# A nanobody against the N-terminal helix of a bacterial cytidine deaminase

The surface covered by this nanobody centres on the N-terminal helix of a bacterial cytidine deaminase, where lysines and glutamates lie among isoleucines, and extends onto neighbouring strands and loops. Every structure and binding outcome described here is predicted, and none is measured.

Target sequence: MNIEKLIKIAIENLKNSYSPYSKFKVSAVLETKEGELYTGVNIENASYPAGICAERVAIFKAISEGKKDFKRLVLIAEANNKLKIAYPCGICRQVLNEFKTNNFEIIVASSINNYKIYNIDELLPYSFGSKDMED

Starting nanobody: QVQLQESGGGLVQAGGSLRLSCAVSGISVSKIVLYWYRQAPGKQRELVAIIYTNGSIDYADSAKGRFTISRDNTKNTVYLQMDNLKPEDTAVYYCNAFRNYREYWGQGTQVTVSS

Predicted structure:
């Protein structure tokens, strides 16, 4: 599926965000290498540490179904009735790093024609990861 | 189920104006994101403007300052007002909606801008 369609799916799902405290909506769309899609939105909690980011919802759904080979993750946010680019937070960057594969693209978008593409090593340089646990 | 029909195209001289309409059936225009695209002969289809469900709007660079997208919920119609038209704006204009992982396209309406 092309990036434009993934962004359209992410936009459509923004309405499902549970963000009554911040009013900051985030939508994530995760594509596996087989082309399967897993969506997530941020889910806030009155105890903020109990909340979960959109990208973690999407990844954990995929992992719970035995899917670990990811091709692309699209993120889009909405605040003050405007779509905007939102970068993953540090915790979410670490979660993404755990499951990185060759050519895993992180796409942060504000519209179908305004987005940036990163790999996780650009977003989390010199990371601690699974390789550090092997030796 | 969701159907889109464009109208309002035609021939206009450079510097002139046209208003395109995208009539929507099968869903309220307030519940969809609606996209205007255009395709000139021999060129790839390109985005022109977007109106989101919350009423916010994005324009492509080629449209900024000259084109205005708007929505009329009572007529279930989205408009593209095109002002100060240039020969480069000559294209077939399409409206598009995306819902439940499916794209819906209108038939297109021809806009021809003569010098």
């Amino acid at each position: 599926m092309n990036i434009e369609k993934l962004i359209k799916i992410a936009i459509e799902n923004l309405k499902n965000s549970y963000s009554p405290y911040s009013k900051f909506k985030v939508s994530a769309v995760l594509e596996t290498k087989e082309g399967e899609l897993y969506t997530g939105v941020n889910i806030e909690n009155a105890s903020y540490p109990a909340g979960i980011c959109a990208e973690r919802v999407a990844i954990f759904k995929a992992i719970s179904e035995g899917k670990k080979d990811f091709k692309r993750l699209v993120l889009i946010a909405e605040a003050n009735n405007k779509l905007k680019i939102a970068y993953p937070c540090g915790i979410c960057r670490q979660v993404l790093n755990e499951f990185k594969t060759n050519n895993f693209e992180i796409i942060v978008a504000s519209s179908i024609n305004n987005y940036k593409i990163y790999n996780i090593d650009e977003l989390l340089p010199y990371s601690f990861g699974s390789k550090d646990m092997e030796d | 189920q969701v159907q889109l029909q464009e109208s309002g195209g035609g021939l206009v001289q450079a510097g002139g104006s046209l208003r395109l309409s995208c009539a929507v059936s099968g869903i309220s225009v307030s519940k969809i994101v609606l996209y205007w695209y255009r395709q000139a002969p021999g060129k790839q289809r390109e985005l022109v403007a977007i109106i989101y469900t919350n009423g916010s709007i994005d324009y492509a660079d080629s449209a900024k300052g000259r084109f205005t997208i708007s929505r009329d919920n009572t007529k279930n119609t989205v408009y593209l007002q095109m002002d100060n038209l240039k020969p480069e704006d000559t294209a077939v204009y399409y409206c598009n909606a995306f819902r439940n992982y499916r794209e819906y396209w209108g038939q297109g309406t021809q806009v021809t801008v003569s010098s």

Numbering is sequential along each chain and follows no antibody scheme. Initially, the binder's CDR3 lies along the helix, its CDR2 reaches target Ile11, Asn81 and Leu83, and its CDR1 and framework cover target Lys8 and Ile112. Each design is made from the working design, the best so far, and compared with it.

## The helix and its margins

Under Y35R/N100T/E103K, predicted affinity falls sharply. No reliable pose emerges, so the new contacts are unknown. Beforehand, the binder's Tyr35 in CDR1 rests on target Lys8 and Ile112, while in CDR3 the Asn100 backbone hydrogen-bonds to Glu12 and Glu103 forms a salt bridge with Lys8. Two new positive charges beside that lysine plausibly repel it.

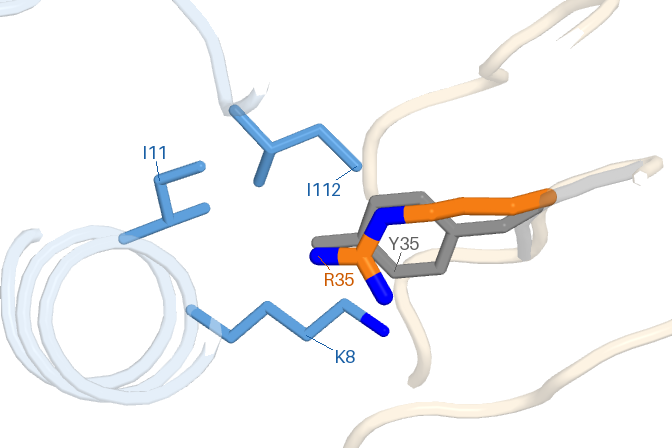
Y35R overlaid on the earlier pose near Lys8, Ile11 and Ile112, with the old side chain gray, the new one orange and target residues blue. The close-ups each come from a single predicted structure, whose polar contacts are dashed; some don't hold up in repeat predictions, and the text doesn't count them.

Assuming the binder acquires I50M/D58T/Y101I, the complex is expected to be much less stable. In CDR2, Met50 grazes target Leu83 instead of Ile112, and Thr58 gives up the aspartate's faint contact with Ser110 and Ser111. Ile101 meets target Ile9 as the tyrosine does, while framework Leu47 leaves Asn113. These modest changes do not explain so large a loss.

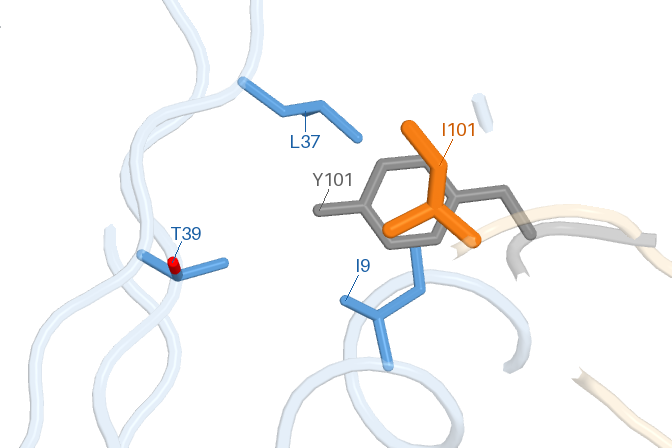
Y101I beside target Ile9, Leu37 and Thr39.

For I50R/N54Y/Y101D, the computation gives far weaker binding, with no dependable pose. The swaps put charges where the binder touches nonpolar Ile112 and Ile9, and replace CDR2's Asn54, which hydrogen-bonds to the target's Asn81 backbone. Burying either charge could be costly, though the three effects cannot be separated.

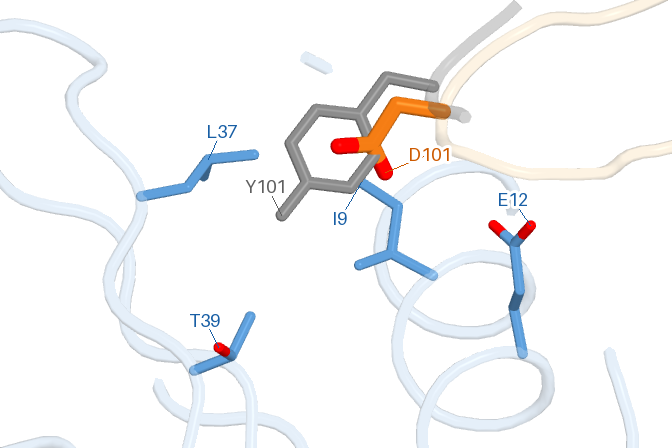
Y101D overlaid on the earlier pose near target Ile9, Glu12, Leu37 and Thr39.

S56E, placed in the working design, shifts predicted binding unfavorably. The CDR2 serine only brushes target Asn81, whereas the glutamate lies against Lys82 without forming a salt bridge. Small gains along the helix do not compensate. Perhaps the carboxylate sheds water without finding a partner, or sits too near target Glu78.

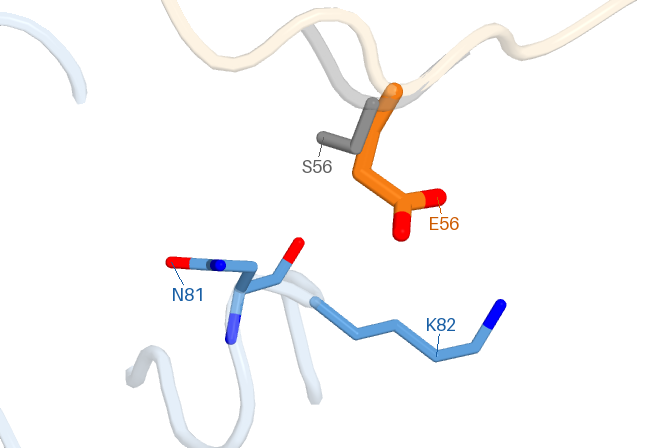
S56E beside target Asn81 and Lys82.

The E103D variant is predicted to bind better and becomes the working design. Aspartate keeps the salt bridge to target Lys8 while giving up the glutamate's packing against Lys5. The contacts show no obvious gain, but a shorter side chain may lose less freedom in making the same ion pair.

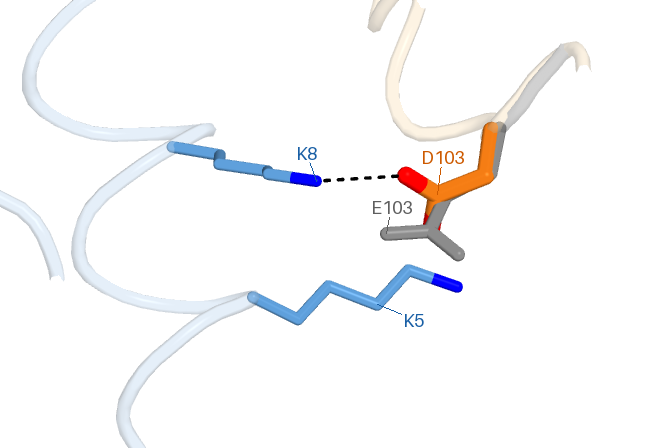
E103D beside target Lys5 and Lys8.

## CDR2 between helix and strands

The S28A/Y52L/T53Q variant, set against the working design, is a stronger binder in the model, and all three swaps carry forward. Position 28 in CDR1 makes no lasting contact either way. Leu52 fits against both Ile11 and Leu83 of the target, where the tyrosine in the working design engages only Leu83. Unlike threonine, Gln53 reaches the helix, hydrogen-bonding to the Glu12 backbone and lying along Lys15. Binder Asn54 releases Asn81, while Ser56 gains a hydrogen bond to Glu78. Positions 52 and 53 probably contribute, although neither is tested alone.

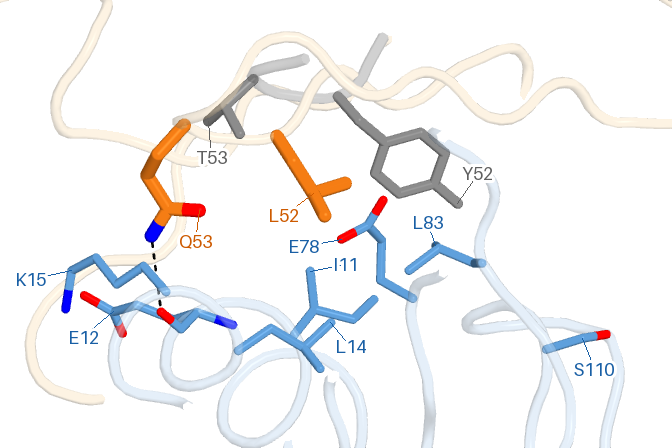
Y52L and T53Q among target Ile11, Glu12, Lys15 and Leu83.

Under V33F/S56R/D103E, computed affinity drops steeply. In CDR1, Phe33 extends the valine's contact with target Ile11 onto Glu12, and binder Gln53 loses its hold on the helix, possibly through crowding. Arg56 trades the serine's hydrogen bond with Glu78 for contacts along Asn81, Lys82 and Leu83. Glu103 pairs only with Lys8, whereas the aspartate by now also reaches Lys5.

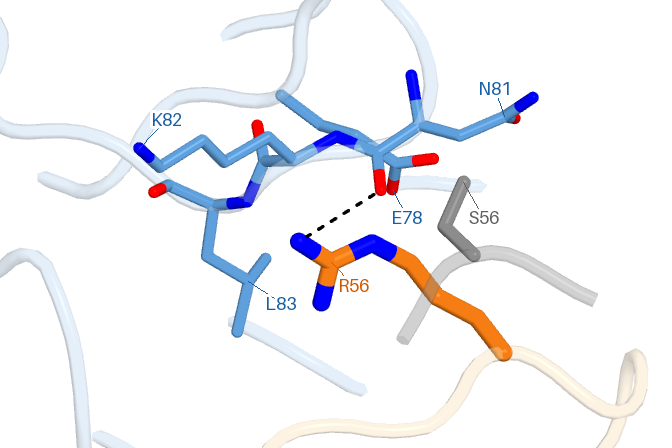
S56R beside target Glu78, Asn81, Lys82 and Leu83.

Should the binder acquire N54S/S56V/D58S, the modelled complex is more stable, and this becomes the working design. Ser54 hydrogen-bonds to target Glu78, which the asparagine scarcely reaches. Val56 exchanges the serine's hydrogen bonds for packing across Glu78, Asn81 and Lys82. Ser58 is left with light contacts, surrendering the aspartate's bond to Ser111 and its packing on Leu83. The loop seems to profit from dividing the polar and packing roles between positions 54 and 56.

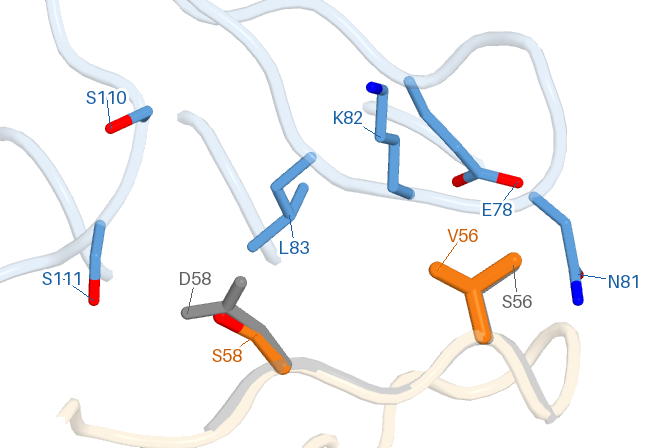
S56V and D58S near target Glu78, Asn81, Lys82, Leu83 and Ser111.

Much weaker binding is computed for L52Y/I57S/R99K. Tyr52 meets target Ile11 and Leu83 just as leucine does, position 57 stays off the target, and CDR3 position 99 still only skims Glu12. However, binder Ser54 loses its bond to Glu78, and Val56 withdraws from Glu78 and Lys82. The larger ring or the loss of Ile57 may reshape CDR2.

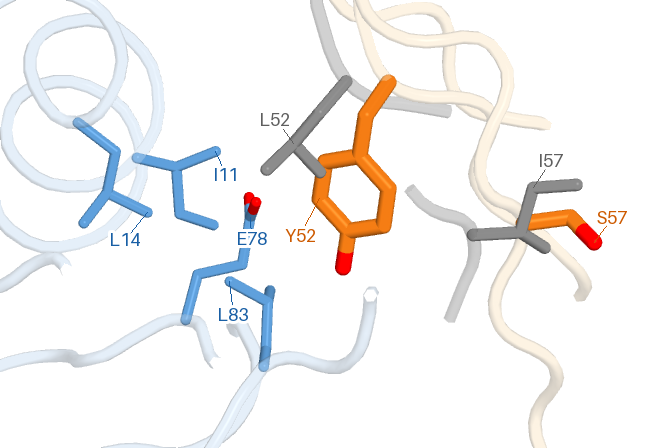
L52Y and I57S near target Ile11, Leu14, Glu78 and Leu83.

Introducing Y35F/L52R/S54T into the working design lowers predicted binding. Phe35 preserves the tyrosine's packing on target Lys8 and Ile112. Arg52 keeps Ile11, adds Leu14 and forms a salt bridge with Glu78, but abandons Leu83. Thr54 lacks the serine's bond to Glu78 and merely brushes Lys15. The new ion pair apparently does not repay what is lost.

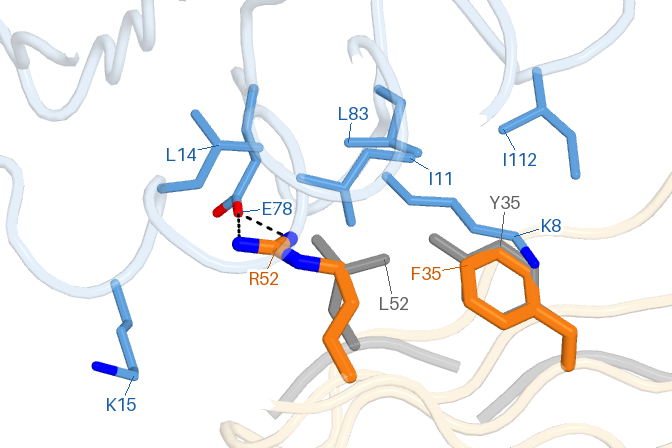
L52R and Y35F among target Lys8, Ile11, Leu14, Glu78, Leu83 and Ile112.

## The surfaces around target Lys8 and Ile11

The V33E/V56Y/N96D variant is predicted to bind far worse and is dropped. The model cannot place it with confidence. Glu33 puts a charge where valine covers target Ile11, Tyr56 adds bulk where valine meets Glu78, Asn81 and Lys82, and Asp96 replaces a CDR3 amide that hydrogen-bonds to Lys8. Any of these could contribute.

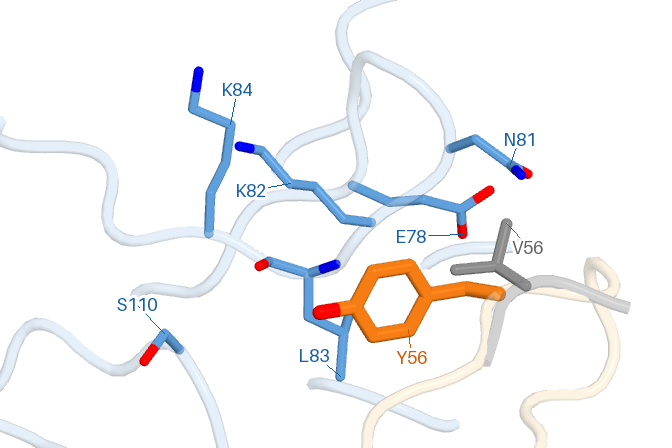
V56Y overlaid on the earlier pose near target Glu78, Asn81, Lys82 and Leu83.

Set against the working design, V33M/Q53A/F98W is a much weaker predicted binder. Met33 spreads from target Ile11 onto Lys8 and Glu12. In CDR3, Trp98 retains the phenylalanine's packing on Lys5, Lys8 and Ile9 and adds a hydrogen bond to Glu12. Ala53, however, loses both of the glutamine's helix contacts, and binder Ser54 parts from Glu78. The added bulk seems a poor substitute for these CDR2 anchors.

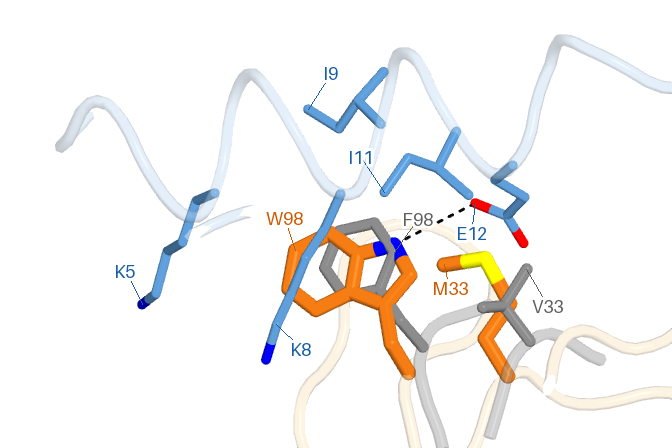
F98W and V33M against target Lys5, Lys8, Ile9, Ile11 and Glu12.

Under F98D alone, predicted affinity falls a long way, and no credible pose remains. The phenylalanine ring covers target Ile9 and lies against Lys5 and Lys8. An acid might seem suited to those lysines, but much of a lysine side chain is hydrocarbon, and this patch appears to need nonpolar cover more than another charge.

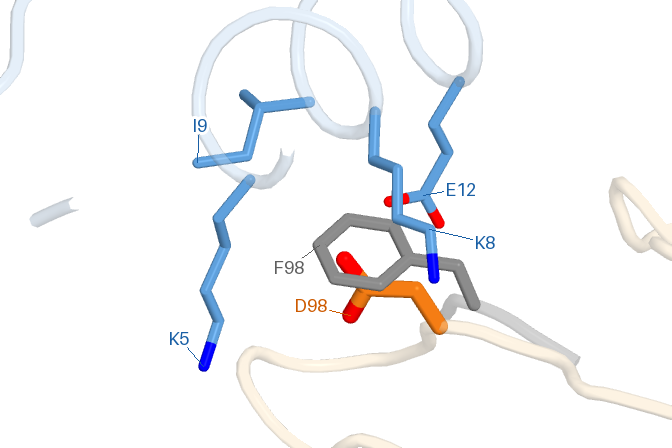
F98D overlaid on the earlier pose near target Lys5, Lys8, Ile9 and Glu12.

If the binder takes on L52E/N96E/Y101K, the complex is expected to be far less stable. The pose shifts. Glu96 converts the asparagine's hydrogen bond with target Lys8 into a salt bridge, but Glu52 keeps only Leu83, and Lys101 leaves the tyrosine's place on Ile9 and Leu37. Binder Val33 also loses Ile11, and Gln53 its bond to Glu12. Uncovering these hydrophobic residues probably outweighs the ion pair.

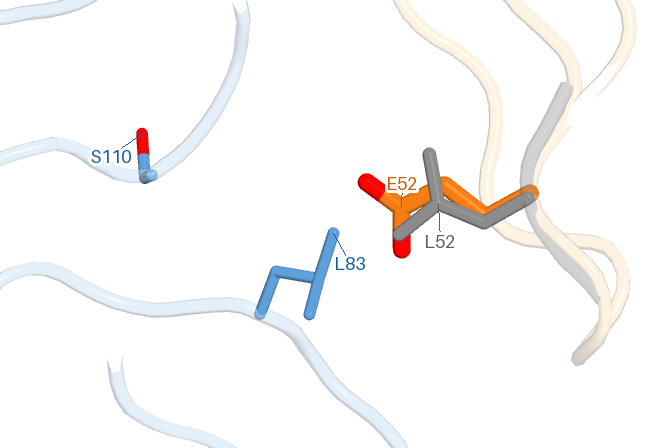
L52E near target Leu83 and Ser110, with the earlier binder overlaid on the new pose.

The calculation for Y35N/S58E/R99D indicates much weaker binding. Asn35 hardly reaches target Lys8 and Ile112, which the tyrosine covers, and framework Tyr37 and Leu47 lose Ile112 and Asn113 respectively. Glu58 improves on the serine's light touch, packing against Leu83 and bonding to its backbone, but Asp99 replaces arginine with a like charge near target Glu12. Lost packing and repulsion are both plausible causes.

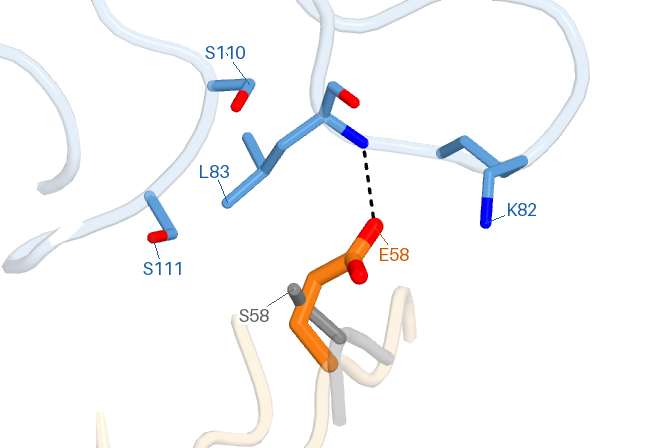
S58E beside target Lys82, Leu83, Ser110 and Ser111.

## The assembled interface

The best design overall carries S28A/Y52L/T53Q/N54S/S56V/D58S/E103D. It has a confidently modelled interface and is predicted to bind far better than the starting nanobody.

Final nanobody: QVQLQESGGGLVQAGGSLRLSCAVSGIAVSKIVLYWYRQAPGKQRELVAIILQSGVISYADSAKGRFTISRDNTKNTVYLQMDNLKPEDTAVYYCNAFRNYRDYWGQGTQVTVSS

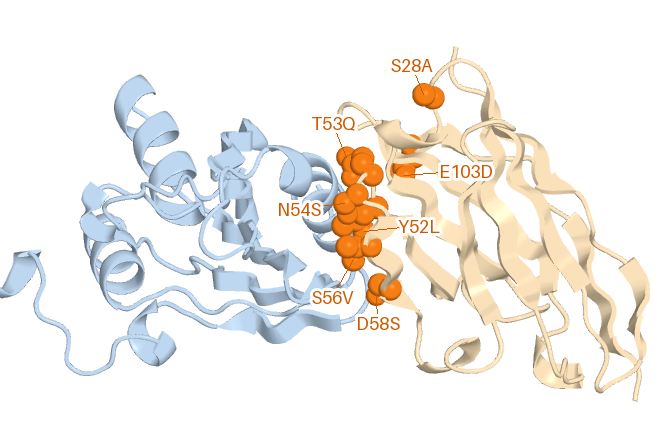
The whole final complex, with the target pale blue, the binder pale orange and side chains that differ from the start as orange spheres.

On the helix, the predictions favor aromatic cover from the binder's Phe98 and Tyr101 over target Ile9, and from Tyr35 over Lys8 and Ile112, supported by framework Tyr37 and Leu47. Target Lys8 also takes hydrogen bonds from Tyr37 and Asn96 and a salt bridge from position 103, where aspartate is preferred to glutamate. The evidence for Phe98 and Asp103 is the most direct, since it comes from single swaps.

Elsewhere, the favored binder has compact aliphatic residues, Val33 and Leu52, on target Ile11, with the leucine also reaching Leu83. It uses Gln53 to reach the Glu12 backbone and Lys15, Ser54 to bond to Glu78, and a small, uncharged Val56 against Glu78, Asn81 and Lys82. The predictions argue against acids at binder positions 56 and 98. More tentatively, because the swaps come in groups, they disfavor charges over the target's isoleucines, like charges beside Lys8 or Glu12, and extra bulk at binder positions 33, 52 and 56.